Engineer: The target is a DUF7344 domain-containing protein from Halobacteriales, possibly just one domain of it, and the binder is a helical minibinder of 79 residues.

Target sequence: MGDTANDGGQLLVDLLEFLDAVASETLLSTSDSVFKLLGDEQRRHLVLYLTEQDTVTPLSRVALEITSRCNDTPYTDITPAEQERTRFRLEQEHLPRLADYDILSWSYGDDMVEPIPKTPFGGKENEA

Starting binder: SEILYSLLKLAKAILKQAEKYLKGANPELEKIIKDAILLAERAMKIGTERAQRQVLGFLLEVAKEAKKEVKKEMKKRAQ

The two are predicted to dock like this:
Amino acid sequence: MGDTANDGGQLLVDLLEFLDAVASETLLSTSDSVFKLLGDEQRRHLVLYLTEQDTVTPLSRVALEITSRCNDTPYTDITPAEQERTRFRLEQEHLPRLADYDILSWSYGDDMVEPIPKTPFGGKENEA
Amino acid sequence: SEILYSLLKLAKAILKQAEKYLKGANPELEKIIKDAILLAERAMKIGTERAQRQVLGFLLEVAKEAKKEVKKEMKKRAQ
């Protein structure tokens, strides 16, 4: 008695179980696809990066940034081929999926990516 | 909604404790937990209900993996 490390571990397990119980009920209708959407490392970092931006960003620049973050690689060590593979995935998979889930607005063929809105009570999805 | 915001906040707090408990134990999972914590912070600010639901679902999957790893670490420390 006196060491709380064991109690800390069991308490943490109990908290994780409580979270699962409470949140699972809230998520009943859409849980099948959720892991796919944000389970992809590039897509997670894309969302994080776009919340950091204040202005539109060229798609080639987004590709460079995502490649750098996911591979822990400085920009100077990223080959054009690596950047282009990321750009292809952004255009064909990541951006369309995030747009389908209303996380951002983007249309296929657009060379610019808008930042994700930082509004405290809701995103703006209006026309410009 | 208020419910989604509260659950994101709760999930973030619990995953932060899991991150501390698991430090050094599983580097791949620690990276995923760190990503999840950051996503939770952004989802609370993004505000769209659909985005919040998607992020919360991901946090639950990470929490399930974290629970498994916490149990492993507890056994290891009990040796």
């Amino acid at each position: 008695m006196g060491d709380t490390a064991n109690d800390g571990g069991q308490l943490l397990v109990d908290l994780l179980e409580f979270l699962d119980a409470v949140a699972s009920e809230t998520l009943l209708s859409t849980s099948d696809s959720v892991f796919k959407l944000l389970g992809d490392e590039q897509r997670r970092h894309l969302v994080l990066y776009l919340t950091e931006q204040d202005t539109v960003t060229p798609l080639s620049r987004v590709a460079l940034e995502i490649t750098s973050r996911c591979n822990d690689t400085p920009y100077t060590d990223i080959t054009p081929a690596e950047q282009e593979r990321t750009r292809f995935r952004l255009e064909q998979e990541h951006l369309p999926r995030l747009a389908d889930y209303d996380i951002l607005s983007w249309s296929y063929g657009d060379d610019m990516v808008e930042p994700i809105p930082k509004t405290p009570f809701g995103g703006k999805e209006n026309e410009a | 909604s208020e419910i989604l915001y509260s659950l994101l906040k709760l999930a973030k707090a619990i995953l932060k404790q899991a991150e501390k408990y698991l430090k050094g134990a599983n580097p791949e999972l620690e990276k995923i937990i760190k990503d999840a914590i950051l996503l939770a912070e952004r989802a609370m600010k993004i505000g769209t209900e659909r985005a919040q639901r998607q992020v919360l679902g991901f946090l639950l999957e990470v929490a399930k993996e974290a629970k498994k790893e916490v149990k492993k670490e507890m056994k290891k420390r009990a040796q």

Where is the site?

Analyst: It runs along the target's helix from Gly9 to Leu27 and continues around Leu38, Arg44 and Tyr101. All structures and outcomes here are computed, with no binder made or measured. Each round changes the reference, meaning the best binder so far, and is compared with it.

Engineer: Take L56I. In the binder's third helix, Leu56 rests against target Ala23 and Leu27.

Analyst: It ranks about level, so the reference stays. Ile56 cannot be placed reliably, which leaves its contacts unknown.

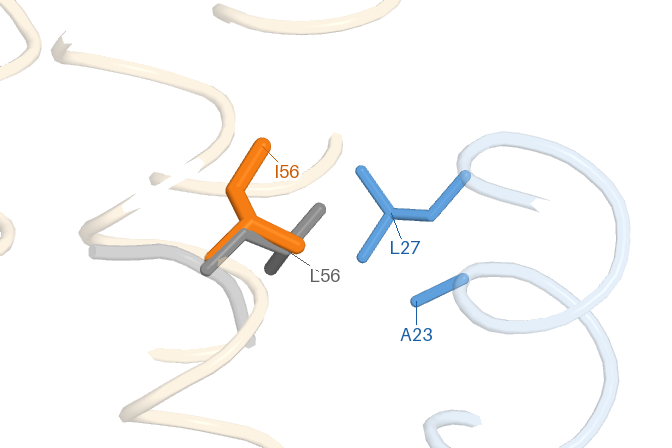
L56I near target Ala23 and Leu27, with the old side chain gray, the new one orange and target residues blue. These views use one predicted model apiece and draw its polar contacts as dashes; the discussion ignores those that don't recur across predictions.

Engineer: What about R50D with A63I, both in that helix? Arg50 forms a salt bridge with target Asp102, hydrogen bonds to the Asp100 backbone and lies against Tyr101. Binder Ala63 grazes target Leu16 and Leu19.

Analyst: The pair is expected to hurt and is dropped. Its pose is uncertain. Aspartate facing an acidic loop could be repelled, but this round cannot separate the changes.

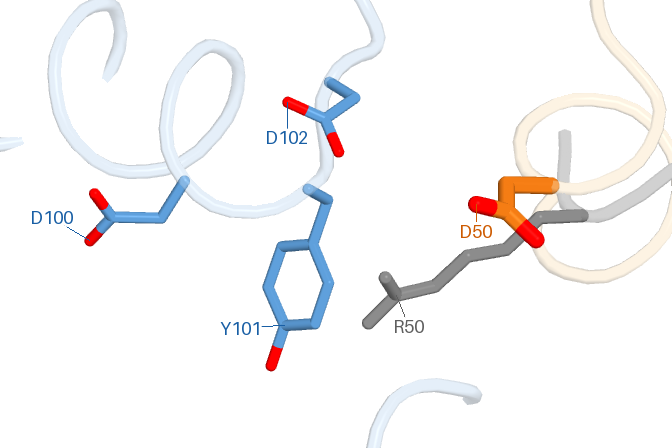
R50D beside target Asp100, Tyr101 and Asp102.

Engineer: In the second helix, Leu38 touches target Leu48, and Arg42 hydrogen bonds to target Thr51. How do L38E and R42K fare?

Analyst: The ranking hardly moves, and neither is kept. Both new residues lack steady contacts, and binder Lys31 loses its salt bridge to target Glu41. The contacts don't explain why this costs so little.

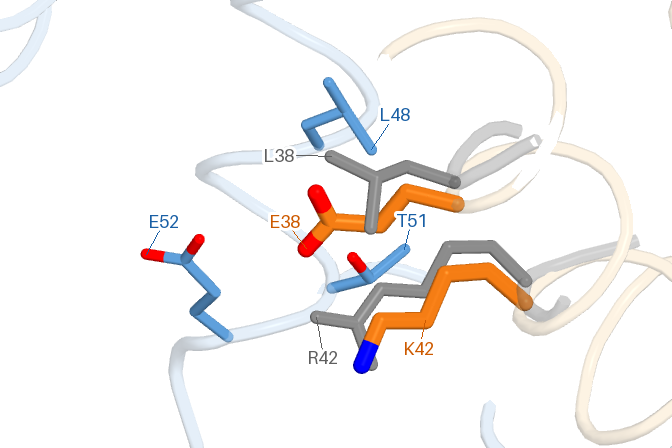
L38E and R42K near target Leu48, Thr51 and Glu52.

Engineer: And L4M, early in the first helix, where Leu4 only brushes target Thr26?

Analyst: No real difference is expected, so leucine stays. Methionine makes the same faint contact, suggesting a peripheral position.

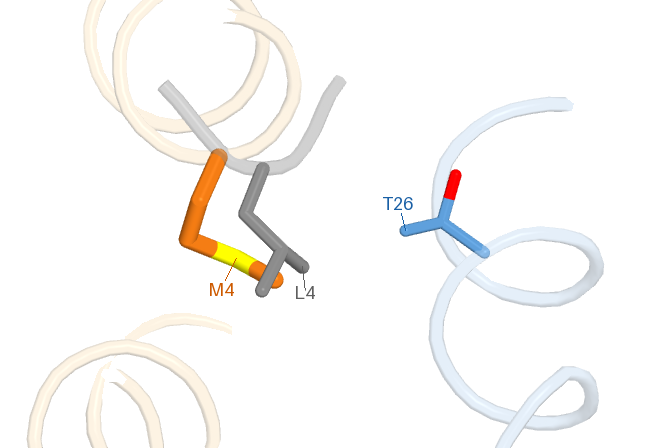
L4M beside target Thr26.

Engineer: Q54A shortens a third-helix glutamine that leans on target Leu37 and Tyr101. What happens?

Analyst: It ranks better and becomes the reference. Ala54 lightly touches target Val34, Leu37, Leu38 and Ile103. That patch is hydrophobic, so removing a polar amide may spare the cost of burying it.

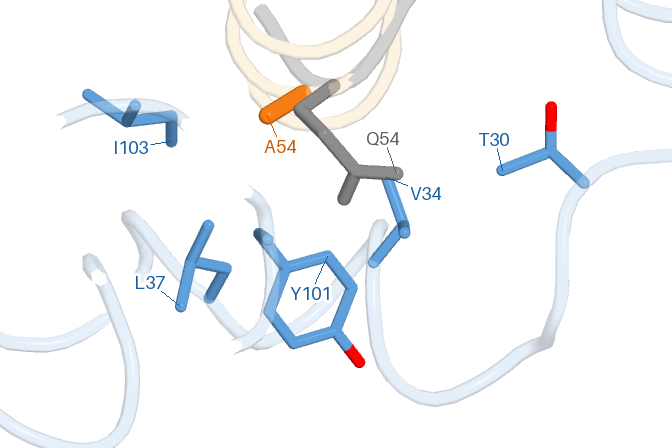
Q54A among target Val34, Leu37, Tyr101 and Ile103.

Engineer: Next, L15F with R50K. First-helix Leu15 skims target Leu16, while binder Arg50 contacts target Tyr101 and pairs with Asp102.

Analyst: Together they are expected to help, and both join the reference. Phe15 sits more fully against target Leu16, and Lys50 keeps the salt bridge while leaving Tyr101. Binder Leu60 also trades target Ala23 for Phe35. Better hydrophobic coverage is plausible, but neither change can take the credit alone.

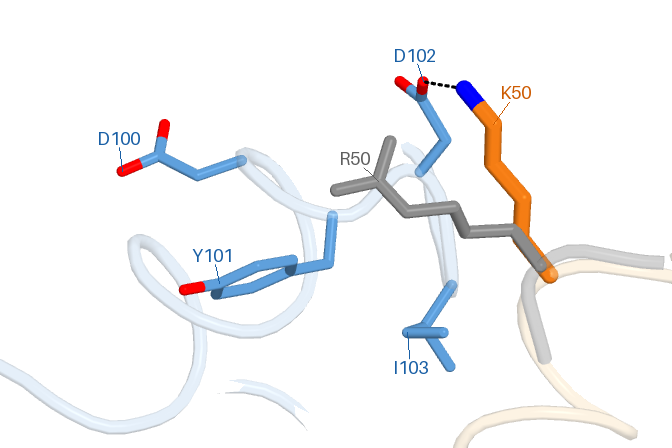
R50K beside target Asp100, Tyr101, Asp102 and Ile103.

Engineer: How about A11V? This first-helix alanine lies against target Leu19.

Analyst: It ranks far worse and is discarded. Valine still meets Leu19, but binder Leu60 loses target Ser24 and Phe35, and binder Lys64 loses target Asp20. A branched side chain in a tight space probably shifts the helices.

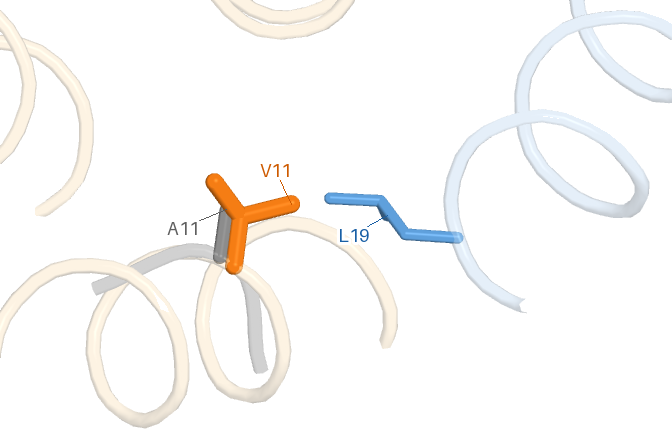
A11V against target Leu19.

Engineer: Farther along, Tyr21 hydrogen bonds to target Asp7 and covers Gly9 and Leu12. What does Y21H do?

Analyst: It is expected to hurt, so tyrosine stays. Histidine retains only target Leu12, and binder Arg77 also loses its salt bridge to Asp7. The shorter ring seems unable to span both the hydrophobic surface and the acid.

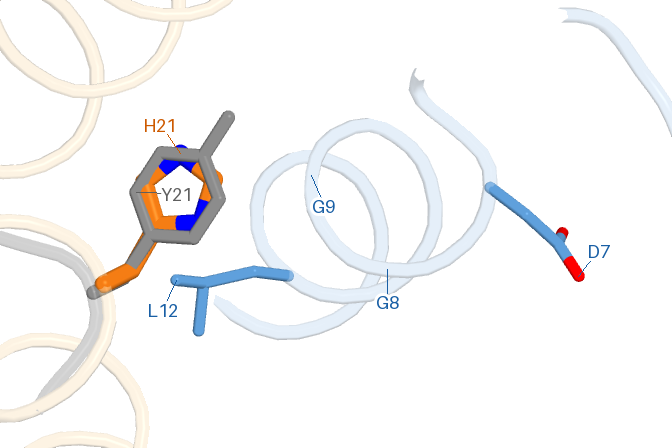
Y21H near target Asp7, Gly9 and Leu12.

Engineer: Then A51L, in the third helix, where Ala51 touches target Ile103?

Analyst: This ranks far better and is the new reference. Leucine also contacts Ile103, probably filling hydrophobic space that alanine leaves empty. Nearby, binder Arg42 gains hydrogen bonds to target Thr51, and binder Ile46 moves from target Ile116 to Lys118, so rearrangement may contribute.

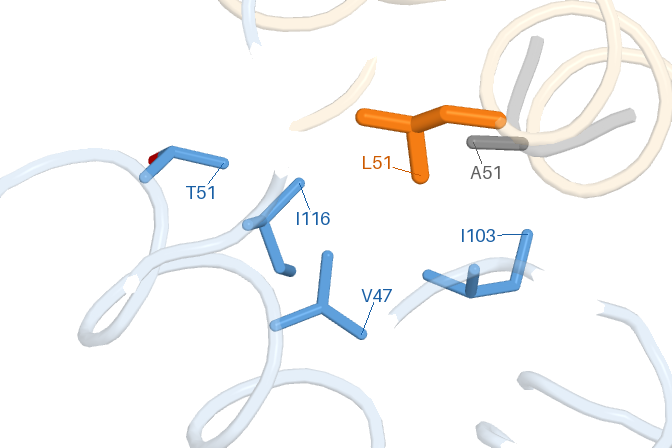
A51L among target Val47, Thr51, Ile103 and Ile116.

Engineer: F58Y adds a hydroxyl to a third-helix ring lying on target Leu38, Gly39 and Arg44. Does that matter?

Analyst: The design ranks worse, and phenylalanine remains. Tyr58 hydrogen bonds to target Arg44 but leaves Gly39, while binder Asp35 loses its links to target Arg44 and His45. The new bond may come at the expense of a better polar network.

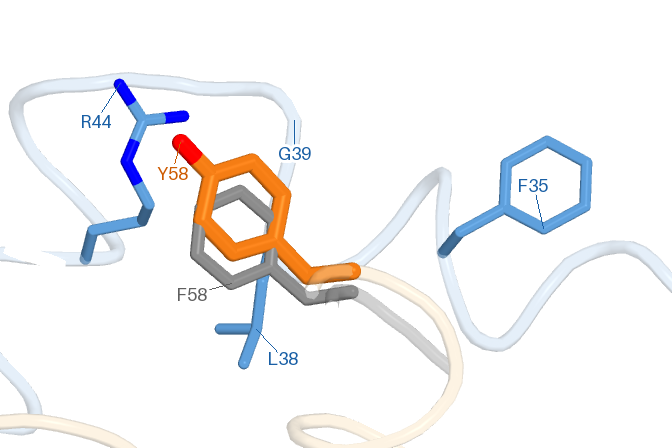
F58Y near target Leu38, Gly39 and Arg44.

Engineer: What of L39M, where second-helix Leu39 contacts target Arg44 and Leu48?

Analyst: It ranks much the same and isn't adopted. Methionine keeps both neighbors and reaches target Val47 too. Either hydrophobic side chain appears adequate.

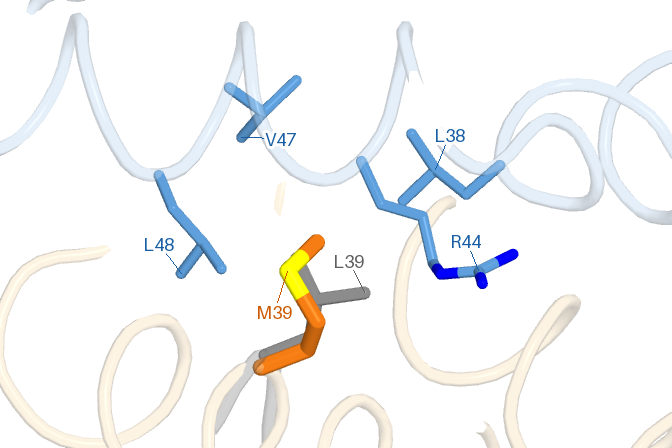
L39M beside target Arg44, Val47 and Leu48.

Engineer: E49Q removes a charge at the start of the third helix, where Glu49 touches target Asn126.

Analyst: It is expected neither to help nor to hurt, so the reference holds. Glutamine just grazes target Glu125. The charge seems unimportant beside the target's tail.

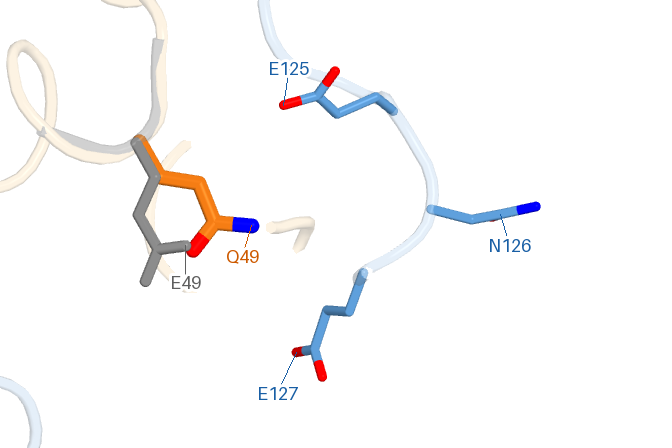
E49Q near target Glu125, Asn126 and Glu127.

Engineer: Consider Y5E with K71R. First-helix Tyr5 rests on target Lys124, and third-helix Lys71 on target Val13.

Analyst: The pair ranks about even and is left out. Glu5 contacts target Phe121, while Arg71 keeps Val13 and adds a salt bridge to target Glu17. Water may compete with such a bridge, or the changes may offset each other.

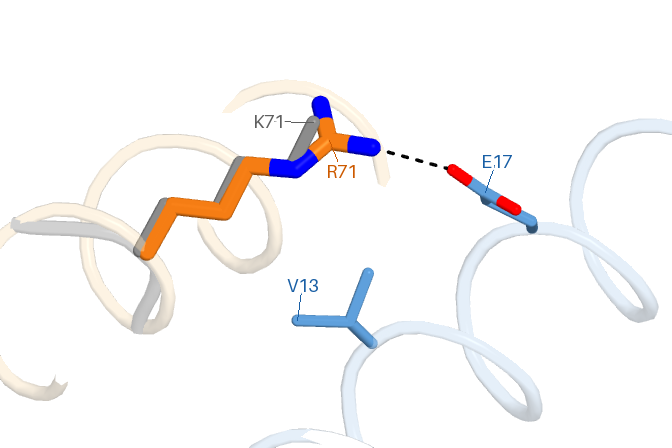
K71R beside target Val13 and Glu17.

Engineer: What about A63I alone? Ala63 still makes only glancing contact with target Leu16 and Leu19.

Analyst: The ranking is essentially unchanged, and alanine stays. Isoleucine presses on both leucines and target Asp20, but binder Lys64 loses Asp20 and binder Lys67 loses its bridge to target Glu17. These may cancel. The result also points to R50D in the earlier pair, though the reference has since changed.

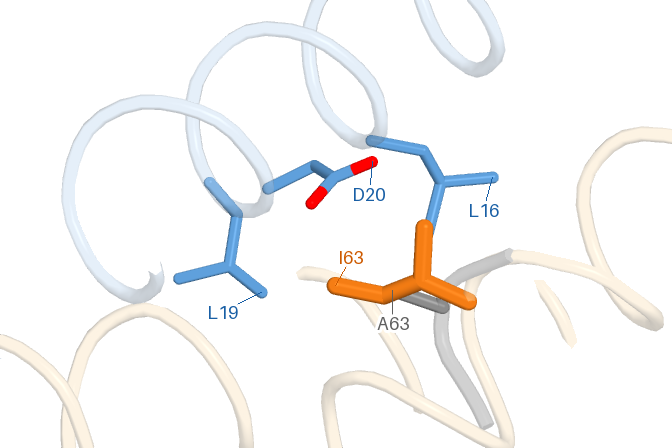
A63I against target Leu16, Leu19 and Asp20.

Engineer: Now I46L with T48V. Ile46, ending the second helix, touches target Thr51 and Lys118 and shares a backbone hydrogen bond with Thr119. In the binder's following loop, Thr48 meets target Pro117.

Analyst: They are expected to hurt, and neither is retained. Leu46 preserves those contacts, but Val48 only brushes target Pro117 and Thr119, and binder Arg42 loses its hydrogen bonds to target Thr51. The turn may be disturbed, by either change or both.

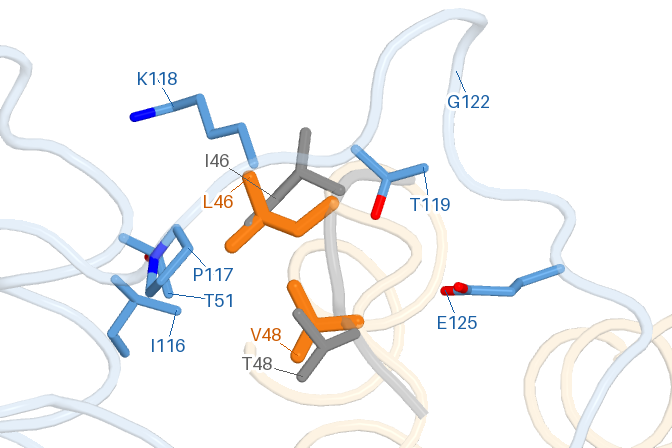
I46L and T48V near target Thr51, Pro117, Lys118 and Thr119.

Engineer: And I46S alone, from the same contacts with target Thr51, Lys118 and Thr119?

Analyst: It ranks alongside the reference without replacing it. Serine loses Thr51 but keeps Lys118 and the backbone bond, while binder Arg42 gains a salt bridge to target Glu52. Bulk here appears dispensable.

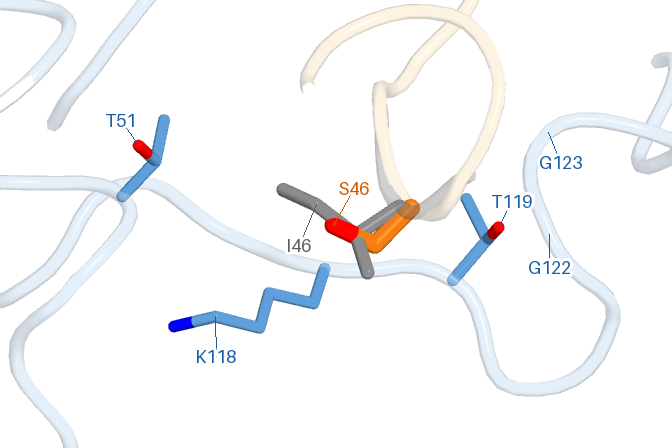
I46S near target Thr51, Lys118 and Thr119.

Engineer: How do A18L and L51Y do together? First-helix Ala18 touches target Leu12, and binder Leu51 touches target Ile103.

Analyst: They rank worse and are set aside. Leu18 adds target Leu16, and Tyr51 adds target Val47 and Thr51. However, binder Phe15 loses Leu16, and binder Arg42 loses its bond to the Thr51 backbone. Either larger residue could be crowding its neighbors.

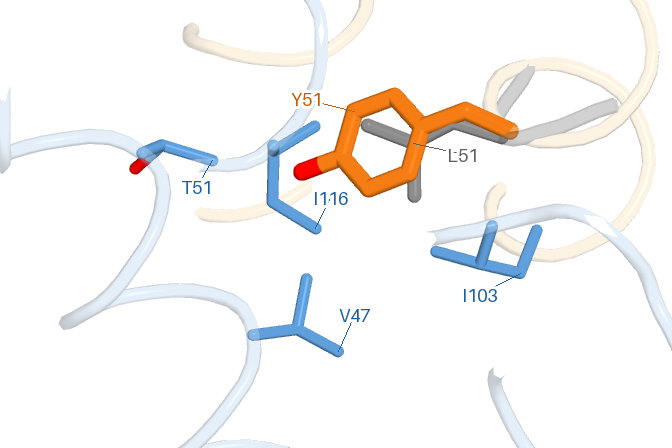
L51Y among target Val47, Thr51, Ile103 and Ile116.

Engineer: E2I and R77Y alter opposite ends of the binder. Glu2 hardly reaches target Lys124, and Arg77 forms a salt bridge with target Asp7.

Analyst: Little effect is expected, and the reference stands. Ile2 has no stable partner. Tyr77 gives up the bridge and rests on target Ala5, whose backbone now hydrogen bonds to binder Tyr21. These edge contacts may be interchangeable.

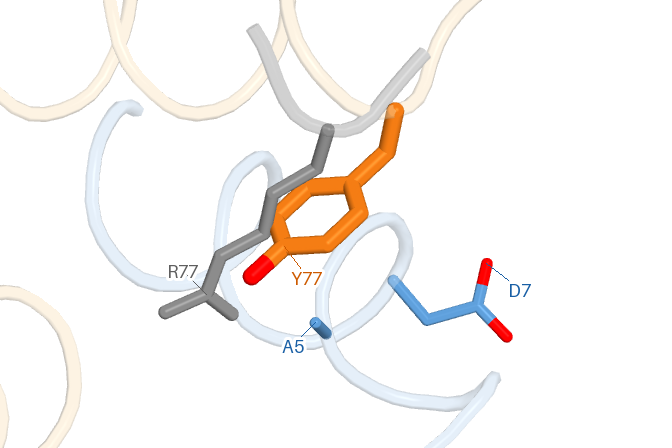
R77Y near target Ala5 and Asp7.

Engineer: What about A43W with A54L? Second-helix Ala43 has no consistent target contact, and binder Ala54 lightly touches target Val34, Leu37, Leu38 and Ile103.

Analyst: The pair ranks far worse and is rejected. Trp43 reaches target Val47, Thr51 and Ile116, and Leu54 presses into the patch alanine skims. Meanwhile binder Val55 loses target Leu38, and binder Ile46 loses target Thr51. Overfilling is a likely cause, though neither change is isolated.

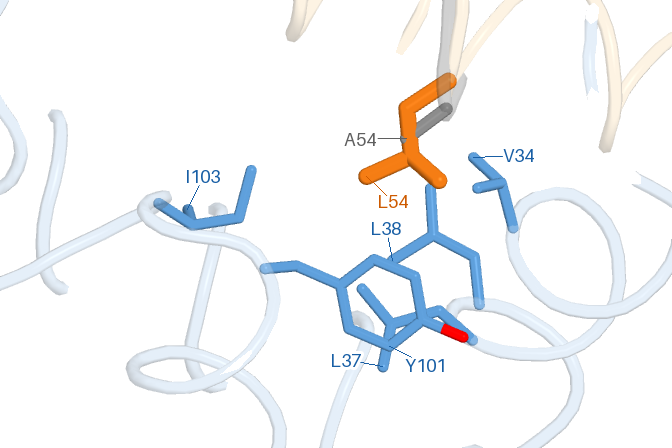
A54L among target Val34, Leu37, Leu38 and Ile103.

Engineer: Which design is best overall?

Analyst: The one carrying Q54A, L15F, R50K and A51L. It ranks far better than the start, and its predicted interface is confident.

Final binder: SEILYSLLKLAKAIFKQAEKYLKGANPELEKIIKDAILLAERAMKIGTEKLQRAVLGFLLEVAKEAKKEVKKEMKKRAQ

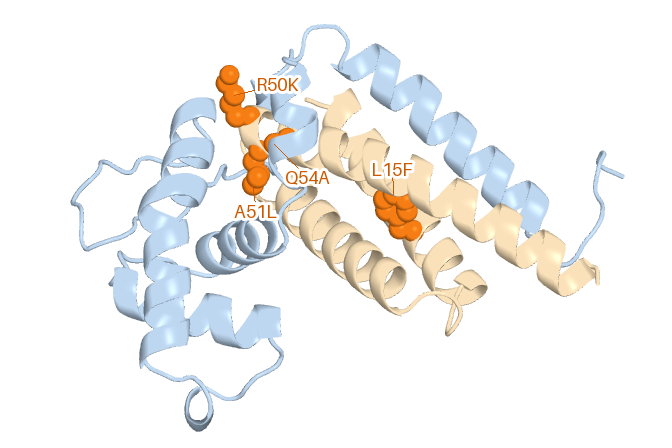
The final complex, with the target pale blue, the binder pale orange and side chains that differ from the start as orange spheres.

Engineer: So what does this target want from a binder?

Analyst: The predictions favor hydrophobic side chains sized to their spaces. Binder Leu7, Ala11, Ile14, Phe15 and Ala18 line the target helix from Leu12 to Thr26, with position 11 kept small and Tyr21 reaching target Asp7. On the other patch, they favor binder Leu51 against target Ile103, a small Ala54 beside it, and Phe58 over target Leu38 and Arg44.

Around these, the favored design pairs binder Lys50 with target Asp102 and binder Asp35 with target Arg44. Binder positions 4, 39 and 49 tolerate similar residues, and 46 accepts serine.

The predictions argue against valine at binder position 11, histidine at 21 and tyrosine at 58. Less certainly, since these come in pairs, they disfavor an acid at 50, extra bulk at 18 with 51 or 43 with 54, and I46L with T48V. Added contacts are no sure gain when they displace existing ones.